Researcher: The target is a YtoQ family protein from Oceanospirillaceae, and the binder is an antibody Fv, numbered sequentially along each chain.

Target: MRYTVYLSGEIHTDWRDKIKKAINQNGLPIDVLTPNTDHDSSDGCATEILGPEEKNFWTDHKSAKMNTMRHMTAIKRADIVIVRFGDKYRQWNAAFDAGFAIANGKSLIVEHAPELTHPLKEIDACAHAVAENTEQVIETLKYLCLDY

Starting design: VH: DVQLQESGPSLVKPSQTLSLTCSVTGDSIRRNLWSWIRKFPGNRLEYMGYVMLNGRAKYNPSLKSRISITRDTSKNQYYLDLNSVTTEDTATYYCANHDLDYWGQGTLVTVSA VL: DIVLTQSPATLSVTPGNSVSLSCRASQSINNDLHWYQQKSHESPRLLIKYAKTLMSGIPSRFSGSGSGTDFTLSINSVETEDFGMYFCQQDKTNIFTFGGGTKLEIK

A model of the two together, with the target as the first chain:
């Protein structure tokens, strides 16, 4: 069975590369979707294409609208959405993606360090699996891809 | 515990195909990745390739058109075929899991006329 | 392709002394470097994974250090059962490579 998997969440570590490497290495039948993980081009995409704004709110809002089109489309196309919560920044948009995934009937896997269990307890309660590290995510994907 | 055991001929003539079997006990081979490694005279180790969870394999480019690694999940075995061997293929051949923490005993294969 | 260069090729040591074995990668492999011991007529034995993590059942006199391109296996107070071959191995790529090995022998 072939899955489409969207990798949402923090963009400051190589966790997506680790998952892509493992998919390739293990021969898993998984198609991966990701957001634009380049922080500068993601923040500036609309200004570069659609032109500048005079206020920071509208500058942010233009790029956020374009990125939201990408993110929501990817979640709707996915069978499984994986959301990693990092410890470097508050992850408000990751929580939105997790909620949107569940609301759209997607299987949700959440990854976060054990230290974040309490603040994420209600998101974890909605997830189909909660992983403490990327290795556990990889092992979950390997299990899901076993032949029937 | 997982155990691996190589089997096959100890002597192969040049230009023939070297064929080895690895029998795995203590786990199902369909759930893991499985490797072949060889050790030349002079203690040089070469990773030959591995079979993936989908049954396809990835190979060391140095061996590319000569090597085939396959598996039979019903027998819990996987196989090495090395075509067109020369005396330079004389080595001890090991099977191992992909993490290389479980190894077979090794089998010496000599290629000579 | 990633080449691992081990030095020295042979290291003679009196039991009780400490040694360090070097492995250098031709490009950064982060911490994807593993150390093996192979004694005569035995299969390789995994000692250390991810540069620094000692495997269960391996004596604490073994330790690993380094990241990127330069890695070291250290053995404090070498014992007679420690003599044999030592290999480093990288798994940053799907096709692994091994170092040329260091032979640890009695002085």
């Amino acid at each position: 069975m072939r899955y489409t998997v969207y990798l949402s969440g923090e963009i400051h570590t190589d966790w997506r590369d680790k998952i892509k490497k493992a998919i390739n290495q293990n021969g898993l039948p998984i198609d991966v979707l990701t957001p634009n993980t380049d922080h500068d081009s993601s923040d500036g995409c609309a200004t570069e294409i659609l032109g500048p704004e005079e206020k920071n709110f509208w500058t942010d809002h233009k790029s956020a609208k374009m990125n939201t089109m990408r993110h929501m489309t990817a979640i709707k196309r996915a069978d499984i959405v994986i959301v990693r919560f990092g410890d470097k920044y508050r992850q408000w948009n990751a929580a939105f993606d997790a909620g949107f995934a569940i609301a759209n009937g997607k299987s949700l896997i959440v990854e976060h360090a054990p230290e974040l269990t309490h603040p994420l307890k209600e998101i974890d309660a909605c997830a189909h699996a909660v992983a403490e590290n990327t290795e556990q995510v990889i092992e979950t994907l390997k299990y899901l891809c076993l032949d029937y | 515990d997982v155990q691996l055991q190589e089997s096959g001929p100890s002597l192969v003539k040049p230009s023939q195909t070297l064929s080895l079997t690895c029998s795995v006990t203590g786990d199902s081979i369909r759930r893991n990745l499985w490797s072949w490694i060889r050790k030349f005279p002079g203690n040089r180790l070469e990773y030959m390739g591995y079979v993936m969870l989908n049954g396809r394999a990835k190979y060391n480019p140095s061996l590319k058109s000569r090597i085939s690694i396959t598996r039979d999940t019903s027998k819990n075995q996987y196989y090495l075929d090395l075509n067109s061997v020369t005396t330079e293929d004389t080595a001890t051949y090991y099977c191992a899991n992909h993490d290389l923490d479980y190894w077979g005993q090794g089998t010496l294969v000599t290629v000579s006329a | 392709d990633i080449v691992l260069t081990q030095s020295p090729a042979t290291l003679s040591v009196t039991p009780g002394n400490s040694v360090s074995l070097s492995c250098r990668a031709s490009q950064s492999i982060n911490n994807d470097l593993h150390w093996y011991q192979q004694k005569s007529h035995e299969s390789p034995r995994l000692l250390i994974k991810y540069a620094k993590t000692l495997m269960s059942g391996i004596p604490s006199r073994f330790s690993g250090s380094g990241s990127g391109t330069d890695f070291t296996l250290s053995i404090n107070s070498v014992e007679t059962e420690d003599f044999g071959m030592y290999f480093c191995q990288q798994d940053k790529t799907n096709i692994f490579t091994f170092g040329g090995g260091t032979k640890l022998e009695i002085k």

Where is the site?

Modeller: It centres on a helix ending in target Asn24, Gln25 and Asn26, with Lys21, the loop residue Gly27 and a second helix's Lys142 nearby. All structures and outcomes here are computed, not measured.

Researcher: The first trial is light-chain F96H, in CDR-L3. Phe96 has no steady target contact.

Modeller: It is predicted to be advantageous, and becomes the incumbent, our best design so far. His96 makes no steady contact either, and light-chain Lys92 loses its backbone hydrogen bond to target Lys21. The contacts don't explain the gain.

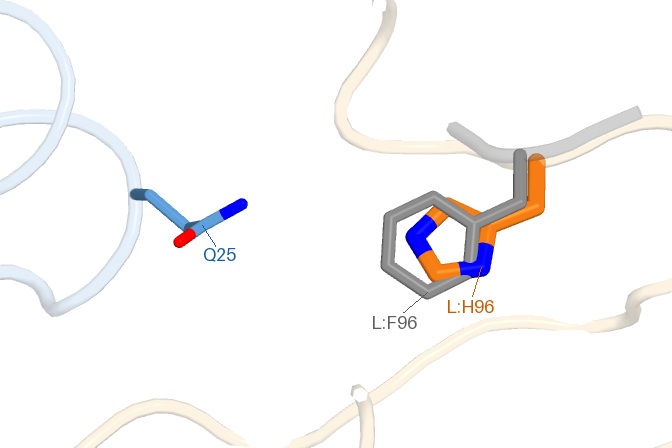
Light-chain F96H near target Gln25, with the old side chain gray, the new one orange and target residues blue. These views use one predicted model apiece and draw its polar contacts as dashes; some don't hold up in repeat predictions, and the text doesn't count them.

Researcher: What about heavy-chain L53F, in CDR-H2? Leu53 packs against target Asn26 and Lys142, and shares a backbone hydrogen bond with Asn26.

Modeller: The substitution is predicted to destabilize the complex severely. No reliable pose emerges. A rigid ring may fit poorly where leucine bridges those residues.

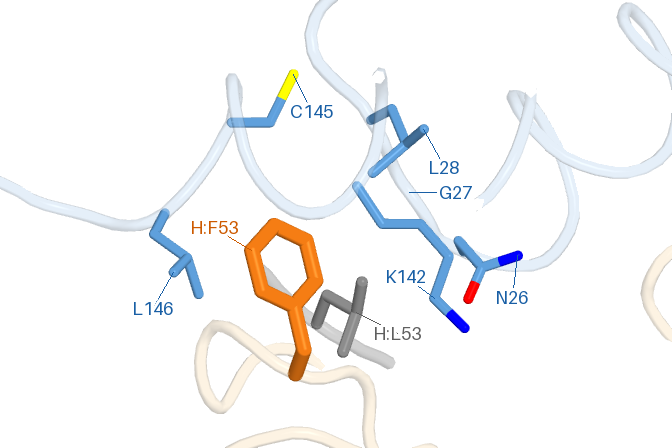
Heavy-chain L53F with target Asn26, Gly27, Leu28, Lys142, Cys145 and Leu146.

Researcher: And heavy-chain L53K, replacing the same leucine?

Modeller: That is predicted to be very damaging, and the binding arrangement becomes uncertain. Lysine would bring a positive charge near target Lys142, probably at a cost.

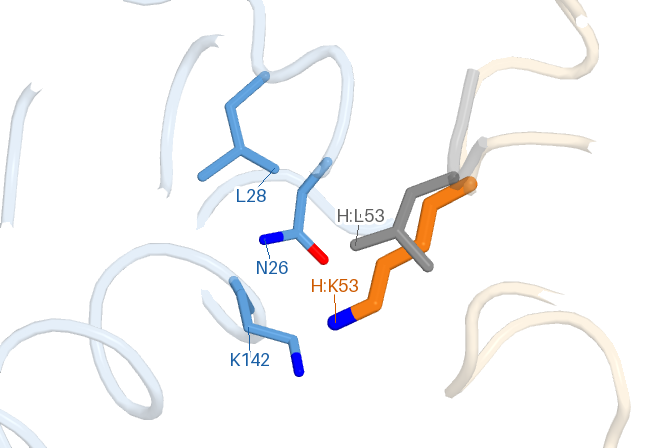
Heavy-chain L53K laid onto the earlier pose, with target Asn26, Leu28 and Lys142.

Researcher: Heavy-chain His98, in CDR-H3, rests against target Gln25. How does H98L fare?

Modeller: Here it is predicted to destabilize the complex greatly, leaving no trustworthy pose. Leucine lacks histidine's flat, polar ring, which may matter in this version of the interface.

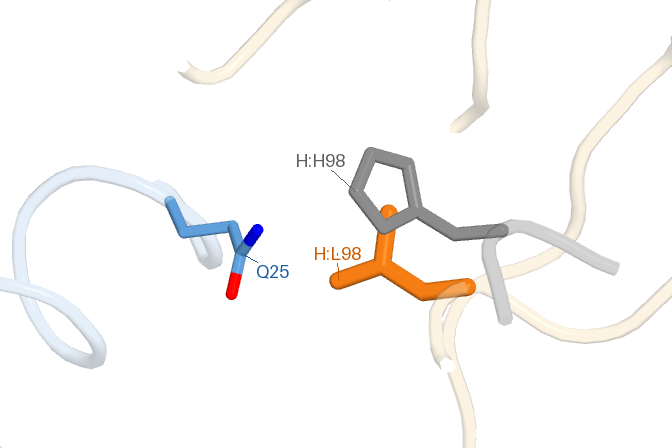
Heavy-chain H98L beside target Gln25.

Researcher: Take heavy-chain Y50T. Tyr50 hydrogen-bonds to the backbone of target Gln25.

Modeller: Threonine is predicted to be highly damaging, and the Fv cannot be placed with confidence. It keeps a hydroxyl, but is probably too short to reach that backbone.

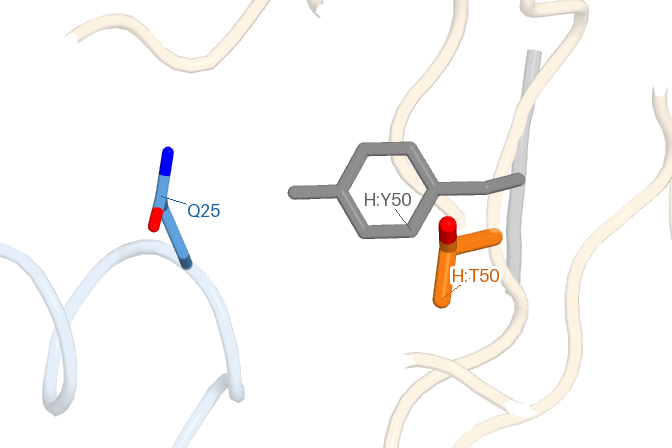
Heavy-chain Y50T beside target Gln25.

Researcher: Heavy-chain Asn54 lies against target Gly27 and hydrogen-bonds to its backbone. What does N54D do?

Modeller: It is predicted to be damaging. Asp54 still touches Gly27 but loses the hydrogen bond, plausibly because aspartate cannot donate one as an amide does. Heavy-chain Met52 gains packing against target Gln25, and light-chain Lys92 regains its bond to Lys21, evidently without compensating.

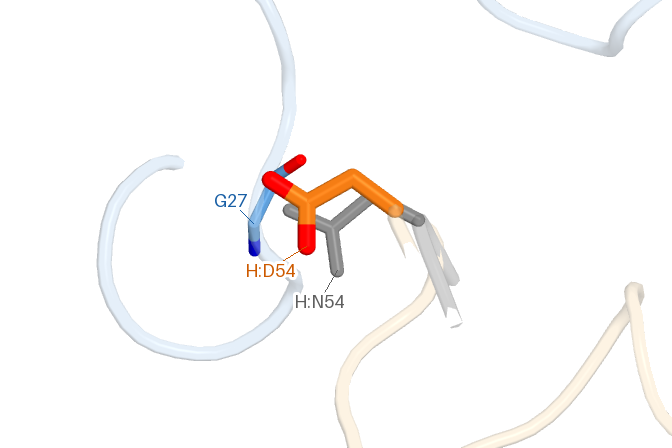
Heavy-chain N54D beside target Gly27.

Researcher: Next is heavy-chain R56K, in CDR-H2. Arg56 has no lasting contact with the target.

Modeller: This trial is predicted to stabilize the complex, so Lys56 joins the incumbent. It also stays off the target, but heavy-chain Arg30 gains a hydrogen bond to the backbone of target Asp147. Any benefit is presumably indirect.

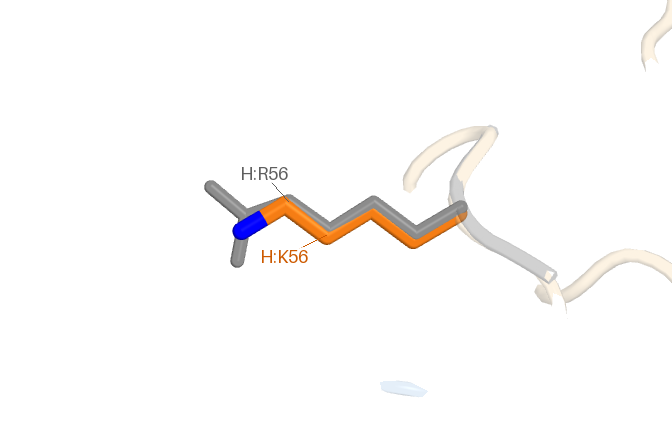
Heavy-chain R56K, with no target residue close enough to draw.

Researcher: Back at heavy-chain Leu53, against target Asn26 and Lys142, what about L53S?

Modeller: Serine is predicted to be severely damaging, with no dependable pose. It could make the same backbone bond in principle, so I suspect the missing nonpolar packing.

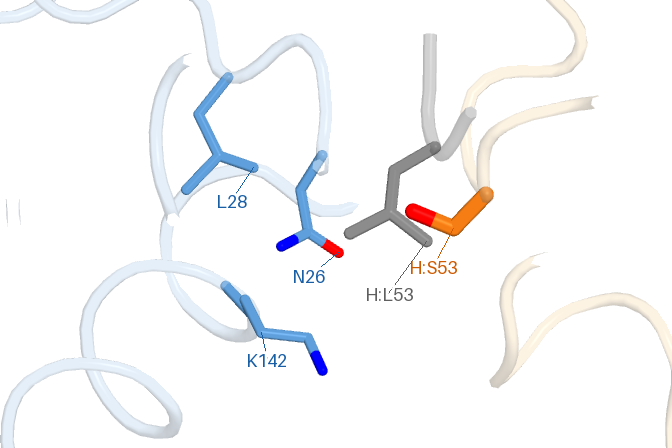
Heavy-chain L53S with target Asn26, Leu28 and Lys142.

Researcher: Heavy-chain Met52 lies across target Gln25, Asn26 and Gly27. How does M52I compare?

Modeller: It is predicted to destabilize the complex sharply, and the pose is unresolved. Isoleucine is hydrophobic too, but shorter and branched, so it may not follow the helix end as flexible methionine does.

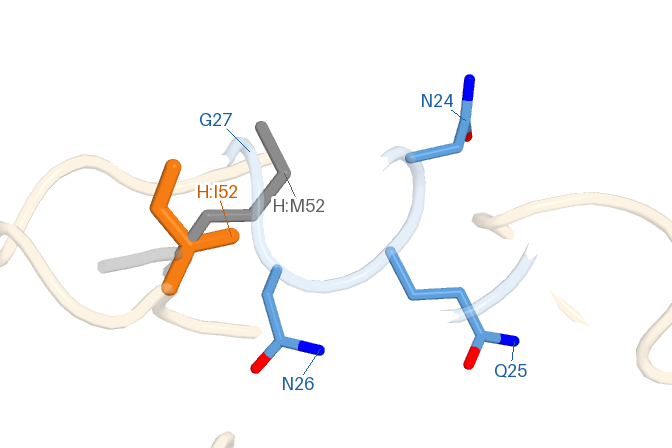
Heavy-chain M52I with target Asn24, Gln25, Asn26 and Gly27.

Researcher: And heavy-chain M52S, replacing that same methionine?

Modeller: This too is predicted to be very damaging, again without a credible pose. Together, these substitutions suggest that the position needs methionine's reach and shape.

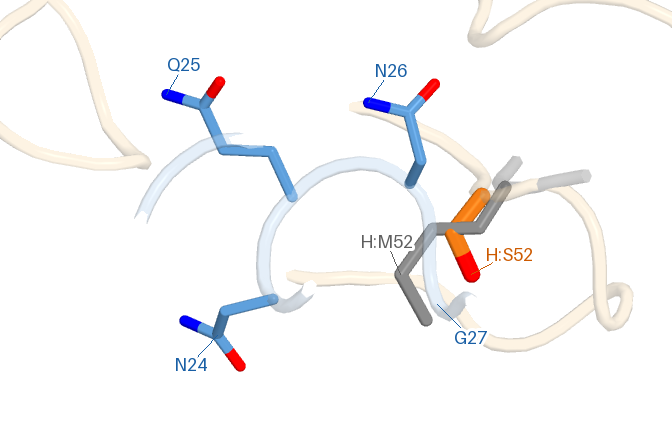
Heavy-chain M52S with target Asn24, Gln25, Asn26 and Gly27.

Researcher: Consider heavy-chain R30H, in CDR-H1, where Arg30 now bonds to the backbone of target Asp147.

Modeller: Histidine is predicted to destabilize the complex. It only grazes target Leu146, probably lacking the length to reach Asp147. Light-chain Asp91 gains a backbone hydrogen bond to target Lys21, but the incumbent stays.

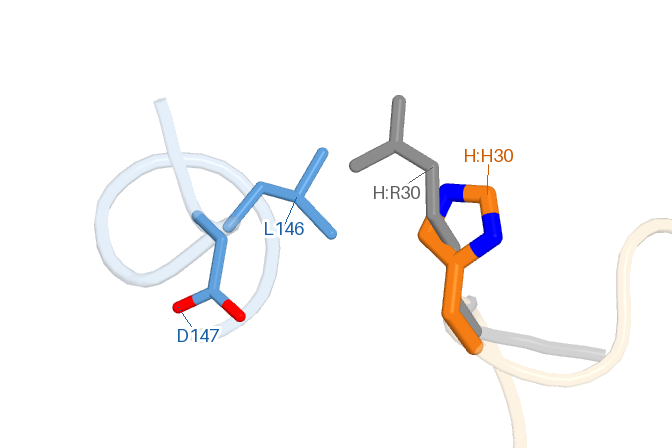
Heavy-chain R30H with target Leu146 and Asp147.

Researcher: What of heavy-chain L53F with Lys56 in place? Leu53 still contacts target Asn26 and Lys142.

Modeller: Once more it is predicted to be highly damaging, with no settled pose. The ring seems to fit no better in this background.

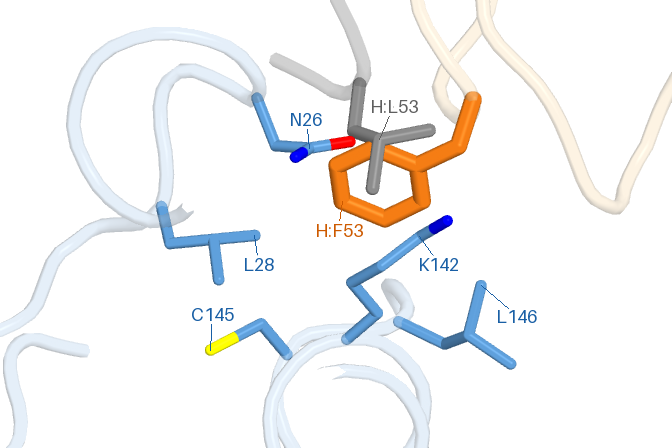
Heavy-chain L53F with target Asn26, Leu28, Lys142, Cys145 and Leu146.

Researcher: Heavy-chain Leu33, in CDR-H1, packs against target Asn26. What happens with L33S?

Modeller: It is predicted to be strongly advantageous, and is carried forward. Ser33 hydrogen-bonds to Asn26. Other hydrogen bonds appear: heavy-chain Asn32 to target Lys142, heavy-chain His98 to Gln25, and light-chain Asn31 to Asp14. Meanwhile heavy-chain Met52 and Asn54 stop packing against Gly27, and Leu53 loses its backbone bond to Asn26. A small hydroxyl probably suits the target's amide better than leucine does, and lets the Fv settle differently.

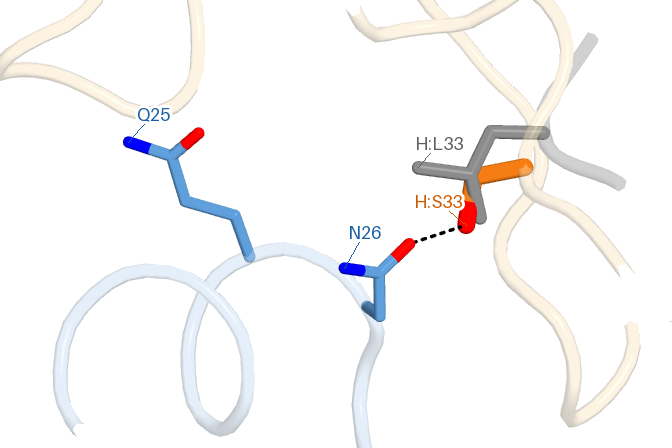
Heavy-chain L33S with target Gln25 and Asn26.

Researcher: Now heavy-chain L53D. Leu53 retains its packing against target Asn26 and Lys142.

Modeller: Aspartate is predicted to destabilize the complex badly, and no convincing pose remains. Although it might have paired with Lys142, every replacement tried here points to a need for leucine's nonpolar shape.

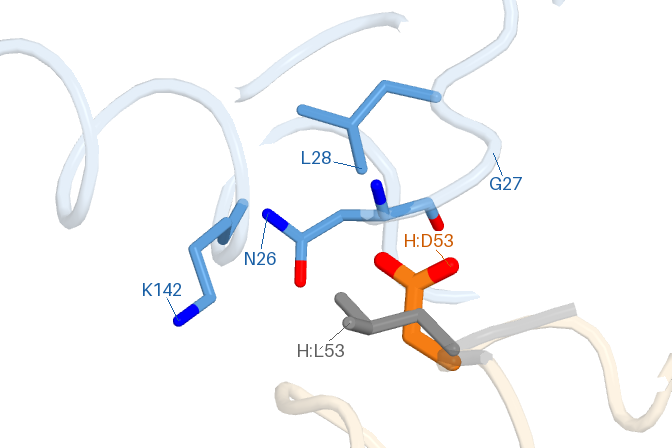
Heavy-chain L53D laid onto the earlier pose, with target Asn26, Gly27, Leu28 and Lys142.

Researcher: And heavy-chain Y50D? Tyr50 now packs against target Gln25 as well as bonding to its backbone.

Modeller: The substitution is predicted to be damaging. Asp50 has no steady target contact, and light-chain Lys92 loses a backbone bond to Gln25. Heavy-chain Leu53 regains its bond to Asn26 and touches Leu28, while Asn54 packs against Gly27 again. Like threonine, aspartate seems too short to replace tyrosine.

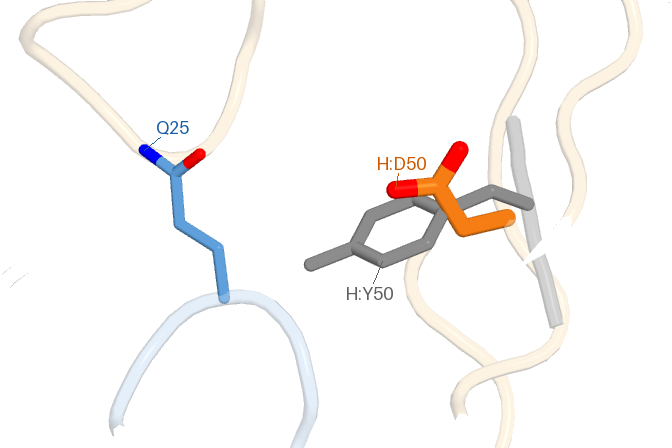
Heavy-chain Y50D beside target Gln25.

Researcher: How about heavy-chain H98L on this incumbent, where His98 hydrogen-bonds to target Gln25?

Modeller: This time it is predicted to be tolerated, about level with the incumbent, which stays. Leu98 packs against Gln25 instead of bonding, and light-chain Lys92 loses its backbone bond to that residue. The interface, now with heavy-chain Ser33 and Lys56, may depend less on histidine than before.

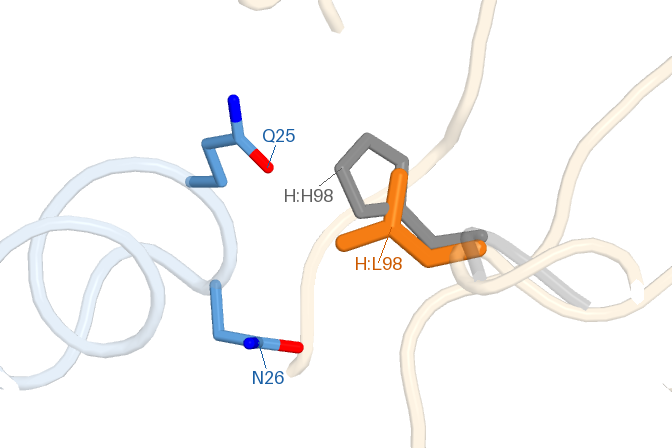
Heavy-chain H98L with target Gln25 and Asn26.

Researcher: Which design is best overall?

Modeller: The one with light-chain F96H and heavy-chain R56K and L33S. It is predicted to be far more stable as a complex than the start, with a confidently modelled interface.

Final design: VH: DVQLQESGPSLVKPSQTLSLTCSVTGDSIRRNSWSWIRKFPGNRLEYMGYVMLNGKAKYNPSLKSRISITRDTSKNQYYLDLNSVTTEDTATYYCANHDLDYWGQGTLVTVSA VL: DIVLTQSPATLSVTPGNSVSLSCRASQSINNDLHWYQQKSHESPRLLIKYAKTLMSGIPSRFSGSGSGTDFTLSINSVETEDFGMYFCQQDKTNIHTFGGGTKLEIK

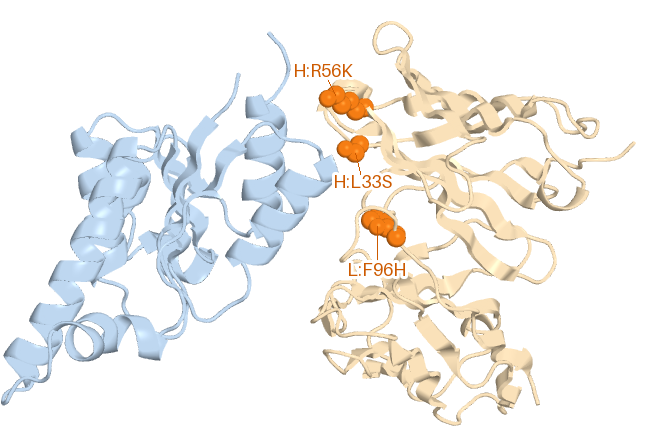
The final complex, with the target pale blue, the binder pale orange and side chains that differ from the start as orange spheres.

Researcher: So what does this target want from a binder?

Modeller: The predictions favor hydrogen-bonding partners around the helix end: a small hydroxyl at heavy-chain 33 for target Asn26, a long tyrosine at 50 for the Gln25 backbone, and an amide at 54 for the Gly27 backbone. Beside these, they favor nonpolar packing from heavy-chain Met52 on Asn26, and Leu53 on Asn26 and Lys142. Arginine is preferred to histidine at heavy-chain 30, though it ends up against target Leu146 without its Asp147 bond. Light-chain His96 and heavy-chain Lys56 seem to help indirectly.

In the final model, light-chain Asp32 forms salt bridges with target Lys18 and Lys21, and light-chain Asp91 with Lys21, while CDR-L3 hydrogen-bonds to Asn24 and Gln25. No trial tests those contacts directly.

The predictions argue against shortening heavy-chain Tyr50 or Met52, making Asn54 acidic, or putting an aromatic, charged or small polar residue in place of Leu53. Leucine at heavy-chain 98 is tolerated only in the later interface, so histidine is the safer choice.